A tryptophan, the only one in the target, sits on a strand just ahead of a stretch rich in histidine and aspartate, and together they form much of the site. The target is a Cupin 2 conserved barrel domain-containing protein from Rhodospirillales, and the binder is an antibody Fv.

Target sequence: MSVQAYHQSLETKGYDAPVEKTWTPHRLNDTHTHDVDLYLYILDGEMTVSGPGYSTVCRPGDTIEVPGSQDHVEQVGDQGVRFLVATRPAGA

Starting design: VH: EVQLVESGGGLVQPGGSLRLSCAASGFTIRYYLMHWVRQAPGKGLEWVAYIFTYTDVKYYADSVKGRFTISADTSKNTAYLQMNSLRAEDTAVYYCARLGHGPIDMSRYIAYWGQGTLVTVSS VL: DIQMTQSPSSLSASVGDRVTITCRASQSDEDDLAWYQQKPGKAPKLLIYSADKLGSGVPSRFSGSRSGTDFTLTISSLQPEDFATYYCQQHLGYDYTFGQGTKVEIK

This is the structural model for those sequences.
């Protein structure tokens, strides 16, 4: 997906304006949840997002949505990751 | 409630082997990193290894790499530390540990510790 | 490699004293530092996570703060049950690094 398509989809899906984040290589966020739904777009590097029944390697141009109550793990690749993250109220 | 119970410690000669077990209850180990942390008598805490069985990821401290193997049996909800080529400096209380659960910042620190099991490496 | 320098290595204090322990990290990723308390013969207990947030059931006399790569644990009014060894711990990447500890003893 292009970054323009990601931005266009935010309003349709009901997400707020995204924030850019950068995480260091090998960062591991163990099983956790969020109070909001997340919608990520990978700009650079690589991150694996895992949850019940899935494990997805996200690379530049990939998107992933994580529901607010869903347990998940994030593991950052060898070169770090730079990404956009947008949020919306859980279940929206 | 989350509980971690270590076993398998004891006295062993240098060059010998031991296998430690960590029986977990109150959660499914498949979805959490399981850690080993050790503390030599009168010394500070030293992280040893972790395993994430869901993605089959393992990491070791340099001091044990090549000698220790971390593993898990999800059907028994138990993590293991196989310790080979033991040295006197491996003498320690070995703790099994798990990170917190909740918001992301709680999931980055050790919240649950077992009681520890003593390993003594002495001739 | 992450290096943690914790100071002092020990201190003596009286009940009611304000106690400050510091931990200097060689590098930092956000506010990713925790403080643990350990009493003799017991497993460590989490006090502070994310540099300044109280762990569950931790009394409000404990606080944490950060200035750059310098992290501080403060006990505002030392109680008898606070005589213990305190460790800082940082997690960057897959490296878990503990400070060498600070033993707080009764004066």
């Amino acid at each position: 997906m292009s970054v323009q398509a990601y931005h266009q989809s935010l309003e349709t899906k009901g997400y707020d304006a995204p924030v850019e984040k950068t995480w260091t290589p090998h960062r591991l966020n163990d099983t956790h949840t969020h109070d909001v739904d997340l919608y990520l777009y990978i700009l650079d590097g690589e991150m694996t997002v895992s949850g019940p029944g899935y494990s997805t390697v996200c690379r530049p141009g990939d998107t992933i949505e994580v529901p607010g109550s869903q347990d998940h793990v994030e593991q950052v690749g060898d070169q770090g990751v730079r990404f956009l993250v947008a949020t919306r109220p859980a279940g929206a | 409630e989350v509980q971690l119970v270590e076993s398998g410690g004891g006295l062993v000669q240098p060059g010998g082997s031991l296998r430690l077990s960590c029986a977990a209850s109150g959660f499914t180990i498949r979805y959490y990193l399981m850690h080993w942390v050790r503390q030599a008598p009168g010394k500070g805490l030293e992280w040893v290894a972790y395993i994430f069985t869901y993605t089959d990821v393992k990491y070791y401290a340099d001091s044990v790499k090549g000698r220790f193997t971390i593993s898990a049996d999800t059907s028994k909800n138990t993590a293991y530390l196989q310790m080979n080529s033991l040295r006197a400096e491996d003498t320690a209380v070995y703790y099994c540990a798990r990170l917190g659960h909740g918001p992301i910042d709680m999931s980055r620190y050790i919240a649950y510790w077992g009681q520890g099991t003593l390993v003594t490496v002495s001739s | 490699d992450i290096q943690m320098t914790q100071s002092p290595s020990s201190l003596s204090a009286s009940v009611g004293d304000r106690v400050t322990i510091t931990c200097r990290a060689s590098q930092s990723d956000e506010d990713d530092l925790a403080w643990y308390q350990q009493k003799p013969g017991k497993a460590p207990k989490l006090l502070i996570y994310s540099a300044d947030k109280l762990g569950s059931g931790v009394p409000s006399r404990f606080s944490g703060s950060r200035s750059g790569t310098d992290f501080t644990l403060t006990i505002s009014s030392l109680q008898p049950e606070d005589f213990a060894t305190y460790y800082c711990q940082q997690h960057l990447g897959y490296d878990y690094t503990f400070g060498q500890g600070t033993k707080v003893e009764i004066k």

All structures and outcomes here are computed, and none has been tested at the bench. Numbering runs sequentially along each chain. Binder residues carry HC or LC for the heavy or light chain, and unprefixed residues belong to the target. Each mutant is made from the template, the best design so far.

At the start, HC CDR1 lies against Leu28, Asp30 and Thr31, and HC CDR2 reaches Leu28, Ser50 and Val73. HC CDR3 touches Trp23, Arg27 and Asn29 through Thr33, while the LC meets Thr24, His26 and Arg27.

Mutant HC Met106Phe is predicted to be strongly affinity-enhancing. The methionine in CDR3 has no stable partner, whereas the phenylalanine nestles among Lys21, Trp23, His34, Leu38, Glu74 and Val85, and its backbone hydrogen-bonds to Arg27. The pose shifts, and HC Tyr54 loses contacts with Ser50 and Gly51. A rigid ring probably fills this partly aromatic pocket better than a flexible chain. This becomes the template.

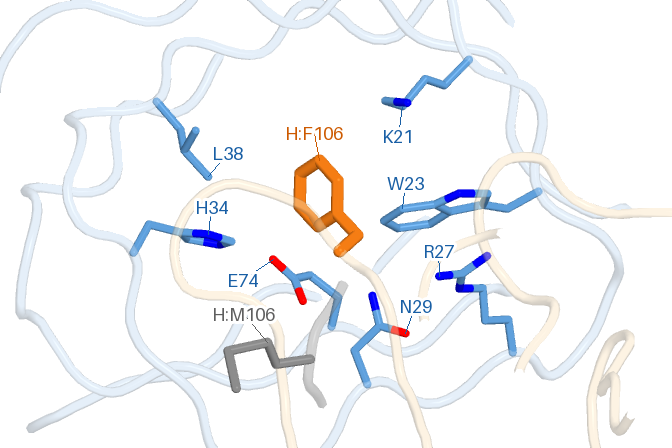
HC Met106Phe near Trp23, His34 and Leu38, with the old binder overlaid on the new pose, the old side chain gray, the new orange and target residues blue. The close-ups each come from a single predicted structure, whose polar contacts are dashed; the text goes by what most predictions agree on, which may be fewer bonds.

The predicted affinity conferred by HC Tyr50Phe/HC Pro103Val/LC Asp32Glu/LC Leu92Ile roughly equals the template's. HC Phe50 rests more fully on Leu28, and HC Val103 keeps the backbone bond to Asp35 while adding packing. LC Glu32 retains the Arg27 salt bridge, and LC Ile92 still meets Thr24. The new residues largely do the old jobs, and none is kept.

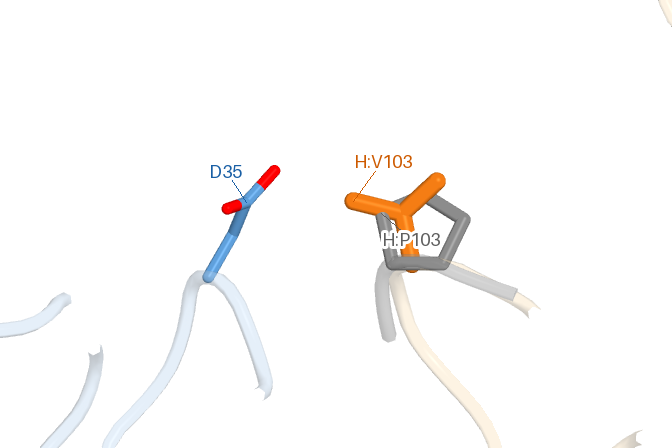
HC Pro103Val beside target Asp35.

With HC Tyr31Phe/HC Leu33Val/HC Val57Ala/LC Asp32Asn, modelled affinity decreases. The shorter side chains at HC 33 and HC 57 let go of Leu28, HC 31 loses a backbone bond to Thr31, and neutral LC Asn32 cannot form the Arg27 salt bridge. Any of these losses could be responsible, and the template stands.

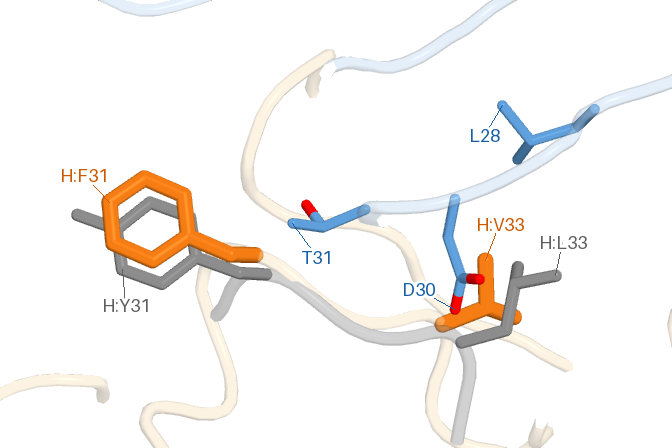
HC Leu33Val/HC Tyr31Phe with target Leu28, Asp30 and Thr31.

HC His101Tyr is predicted to strengthen binding. The CDR3 histidine already hydrogen-bonds to Asp30 and lies against it and His32. Tyrosine preserves these contacts, reaches Asn29 and adds a bond to the Asp30 backbone, suggesting that its longer, hydroxyl-tipped side chain fits this loop better. The swap is carried forward.

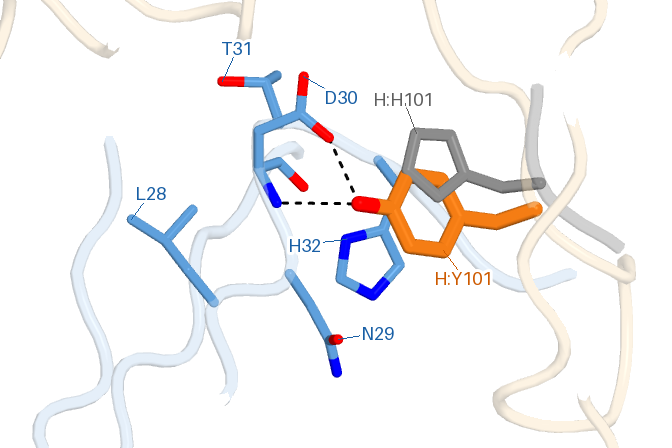
HC His101Tyr with target Asn29, Asp30 and His32.

As a result of HC Ile29Val/HC Leu33Ala/LC Asp95Leu, computed affinity increases. Of these positions only HC 33 steadily touches the target, and alanine there gives up Leu28 while holding Asp30. HC Tyr50 now settles on Leu28 and HC Tyr59 on His26. Trimming the leucine may make room for CDR2, although the other swaps could act indirectly. All three enter the template.

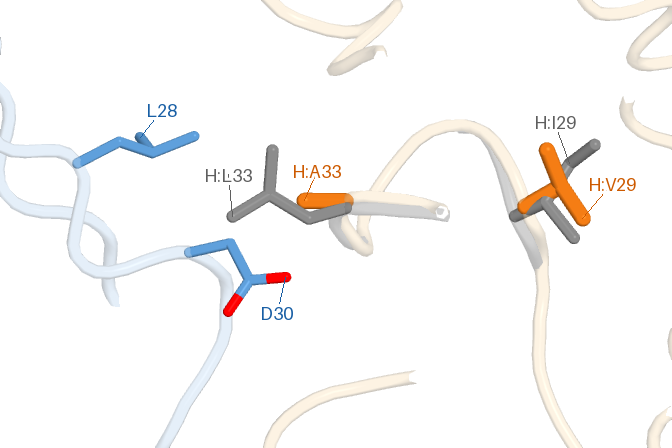
HC Leu33Ala/HC Ile29Val with target Leu28 and Asp30.

The predicted interface for HC Tyr101His is worse than the template's. The restored histidine touches His32 and bonds to the Thr33 backbone, but the tyrosine's grip on Asn29 and Asp30 is gone. This reversal supports the value of that grip, and tyrosine stays.

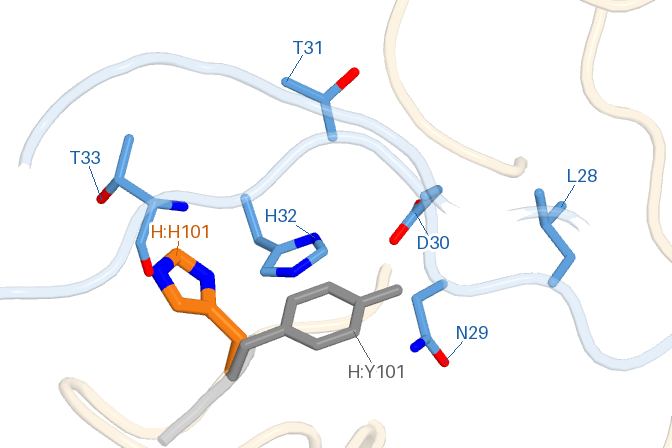
HC Tyr101His along target Leu28 through Thr33.

Mutant HC Tyr32Arg/HC Ala33Ser/HC Phe52Leu is modelled as affinity-preserving. HC Arg32 leans on Thr31 as the tyrosine does, HC Ser33 trades packing on Asp30 for a hydrogen bond, and HC Leu52 exchanges Asp30 for Gln75 while keeping Leu28 and Val73. The pose shifts, with gains around HC Tyr54 apparently offsetting losses at HC Tyr101. The template is unchanged.

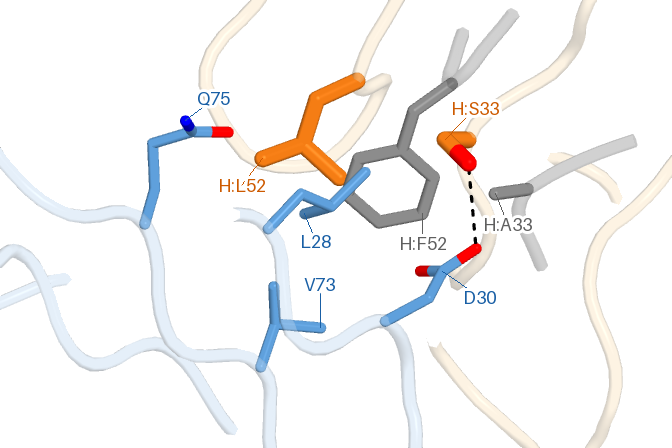
HC Phe52Leu/HC Ala33Ser with target Leu28, Asp30, Val73 and Gln75.

The expected affinity of HC Tyr101Arg/HC Asp105Thr/HC Phe106Gly/LC Asp32Ala trails far behind the template's. Glycine empties the Trp23 pocket, HC 105 loses its backbone bond to His34, and LC Ala32 drops the Arg27 salt bridge. HC Arg101 leaves Asp30 for Asp71 and the Thr33 backbone. The missing phenylalanine is a likely cause, given its earlier effect, but its share cannot be separated. The swaps are discarded.

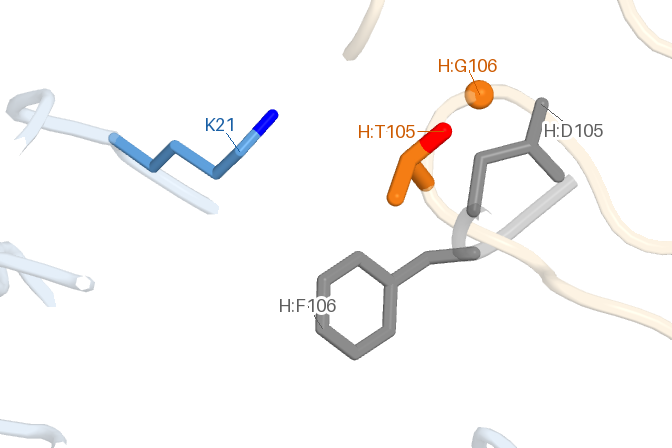
HC Phe106Gly/HC Asp105Thr near target Lys21, with the old binder overlaid on the new pose.

With HC Ile104Ser/HC Asp105Thr/HC Arg108Gln/LC Leu92Glu, affinity is expected to rise. HC Arg108 holds a positive charge close to Arg27, whereas neutral glutamine hydrogen-bonds to Asn29 and the Leu28 backbone. HC Ser104 gives up packing against Val36, while HC Thr105 and LC Glu92 maintain the contacts with His34 and Thr24, respectively. Relief of repulsion is a plausible reason, though no mutant isolates it. All four swaps are kept.

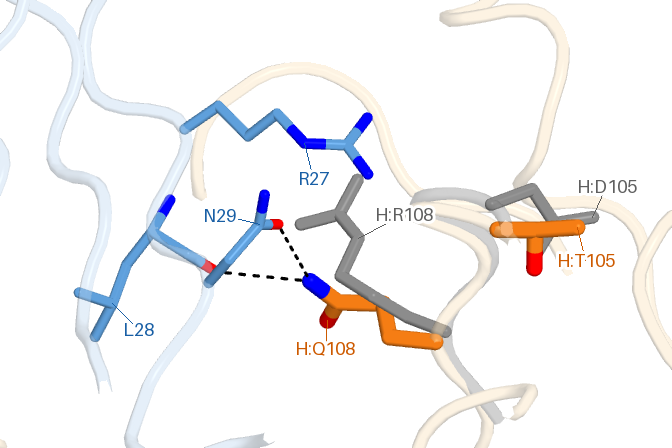
HC Arg108Gln/HC Asp105Thr with target Arg27, Leu28 and Asn29.

HC Thr55Leu leaves predicted binding about as it is. This CDR2 position exchanges a hydrogen bond to Gln75 for packing against the same residue, seemingly an even trade. Threonine remains.

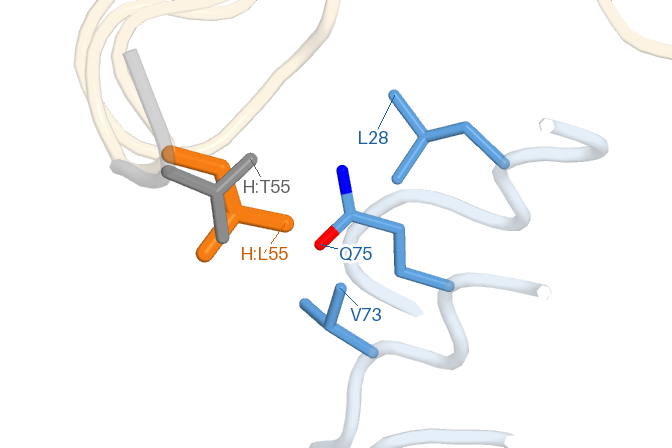
HC Thr55Leu with target Leu28, Val73 and Gln75.

As a result of HC Tyr50Asn, computed affinity falls sharply. The tyrosine covers Leu28, but the short, polar asparagine finds no lasting contact. HC Phe52, HC Thr105 and HC Phe106 also lose contacts, so the ring may support the wider interface. Since phenylalanine is tolerated in an earlier combination, the ring probably matters more than the hydroxyl. Tyrosine is retained.

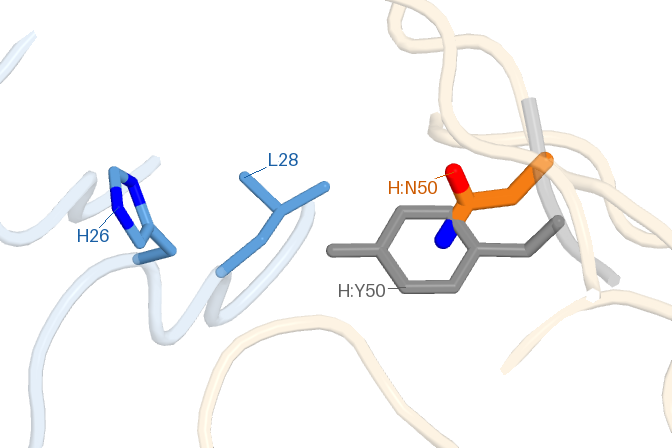
HC Tyr50Asn with target His26 and Leu28.

The modelled interface for HC Tyr32Glu is far worse than the template's. The CDR1 tyrosine rests on Thr31, but the mutant cannot be placed reliably, so its contacts are unknown. Arginine is tolerated here alongside other swaps, which makes repulsion between glutamate and nearby Asp30 a tentative explanation. The swap is dropped.

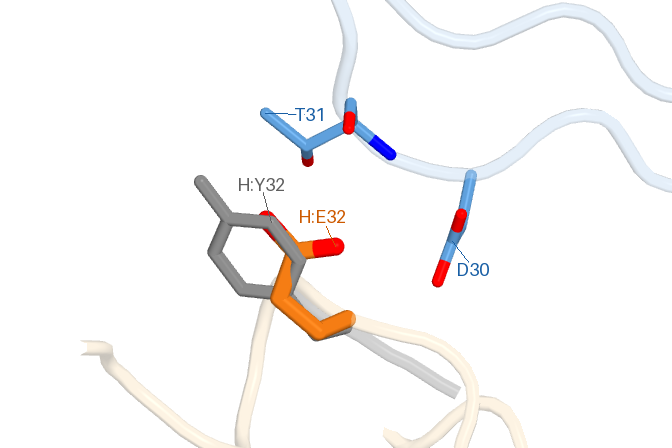
HC Tyr32Glu overlaid on the earlier design's pose, with target Asp30 and Thr31.

Mutant HC Tyr31Asp/HC Gly102Ser/LC Asp32Phe is predicted to be affinity-lowering. HC Asp31 keeps the backbone bond to Thr31, HC Ser102 loses the glycine's glancing contact with Thr33 and His34, and LC Phe32 replaces the Arg27 salt bridge with packing. HC Ala33 and HC Tyr101 also loosen around Asp30. Either the lost charge pair or the disturbed loop could account for the decline, and the template stands.

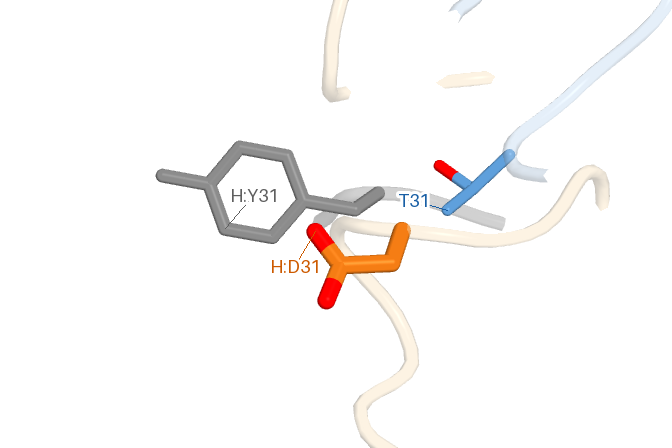
HC Tyr31Asp beside target Thr31.

The computed affinity conferred by HC Tyr59Phe about matches the template's. The ring still lies against His26, and the hydrogen bond lost with the hydroxyl appears to contribute little. The swap is not adopted.

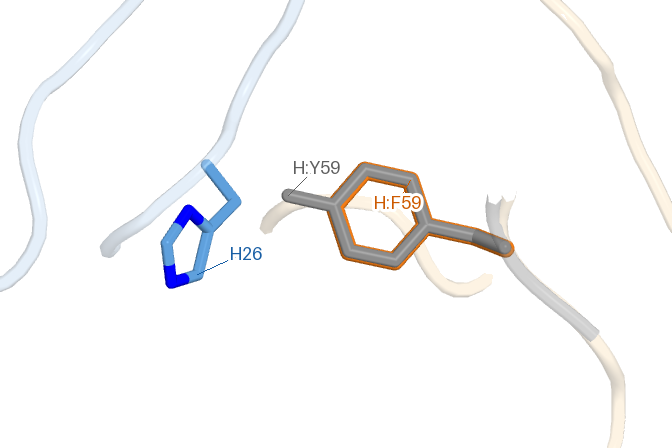
HC Tyr59Phe beside target His26.

With HC Ser104Thr, predicted affinity stays put. Serine only grazes His34 and Asp35, and threonine merely adds a brush with Val36, so the extra methyl seems to have little to grip. Serine stays.

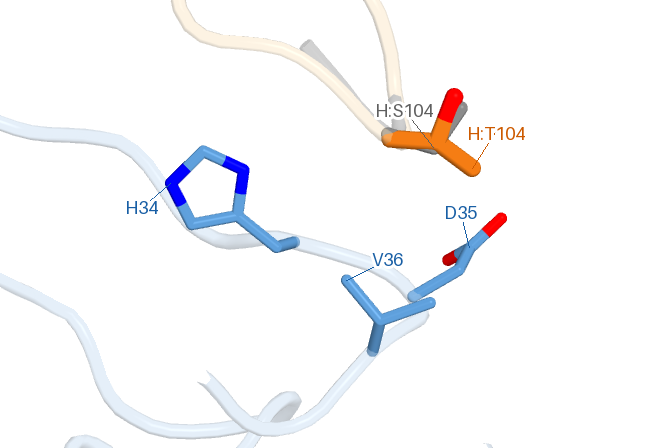
HC Ser104Thr with target His34, Asp35 and Val36.

HC Tyr54Lys/LC Glu30Pro/LC His91Ser leaves modelled binding essentially unchanged. HC Lys54 hydrogen-bonds to Ser50 in place of ring packing, LC Pro30 gives up a salt bridge with Lys21, and LC Ser91 loses a faint contact with Arg27. LC Asp31 also pairs with Lys21 in the template, which may soften the loss. None of these swaps is kept.

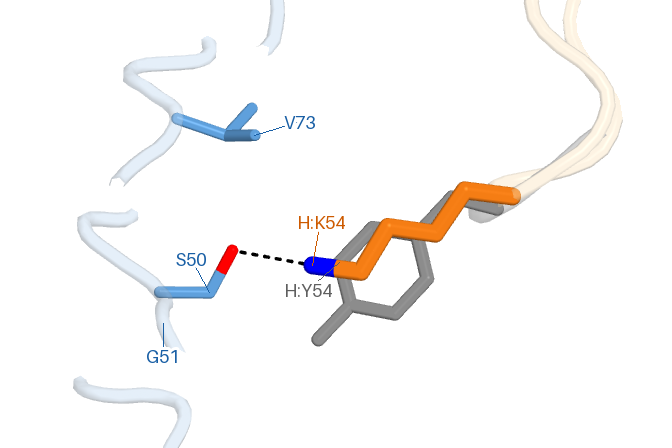
HC Tyr54Lys with target Ser50, Gly51 and Val73.

The best design carries Ile29Val/Leu33Ala/His101Tyr/Ile104Ser/Asp105Thr/Met106Phe/Arg108Gln on the HC and Leu92Glu/Asp95Leu on the LC. It is predicted to bind far better than the start, and its interface is modelled with confidence.

Final design: VH: EVQLVESGGGLVQPGGSLRLSCAASGFTVRYYAMHWVRQAPGKGLEWVAYIFTYTDVKYYADSVKGRFTISADTSKNTAYLQMNSLRAEDTAVYYCARLGYGPSTFSQYIAYWGQGTLVTVSS VL: DIQMTQSPSSLSASVGDRVTITCRASQSDEDDLAWYQQKPGKAPKLLIYSADKLGSGVPSRFSGSRSGTDFTLTISSLQPEDFATYYCQQHEGYLYTFGQGTKVEIK

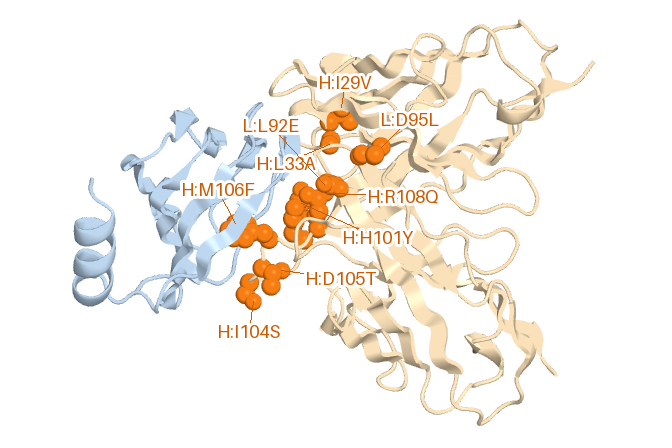
The final complex, with the target pale blue, the binder pale orange and side chains that differ from the start as orange spheres.

Against this target, the predictions favor aromatic anchors: phenylalanine at HC 106 in the pocket beside Trp23, tyrosine at HC 101 bonding to Asp30, and a ring at HC 50 over Leu28. On the weaker evidence of combined swaps, they also favor a small residue at HC 33, a neutral hydrogen-bonding one at HC 108 and an acid at LC 32 facing Arg27. HC 54, HC 55, HC 59 and HC 104 leave some room for variation. They argue against stripping the anchor rings, placing glutamate at HC 32 and, more tentatively, breaking the LC 32 salt bridge or setting a positive charge beside Arg27.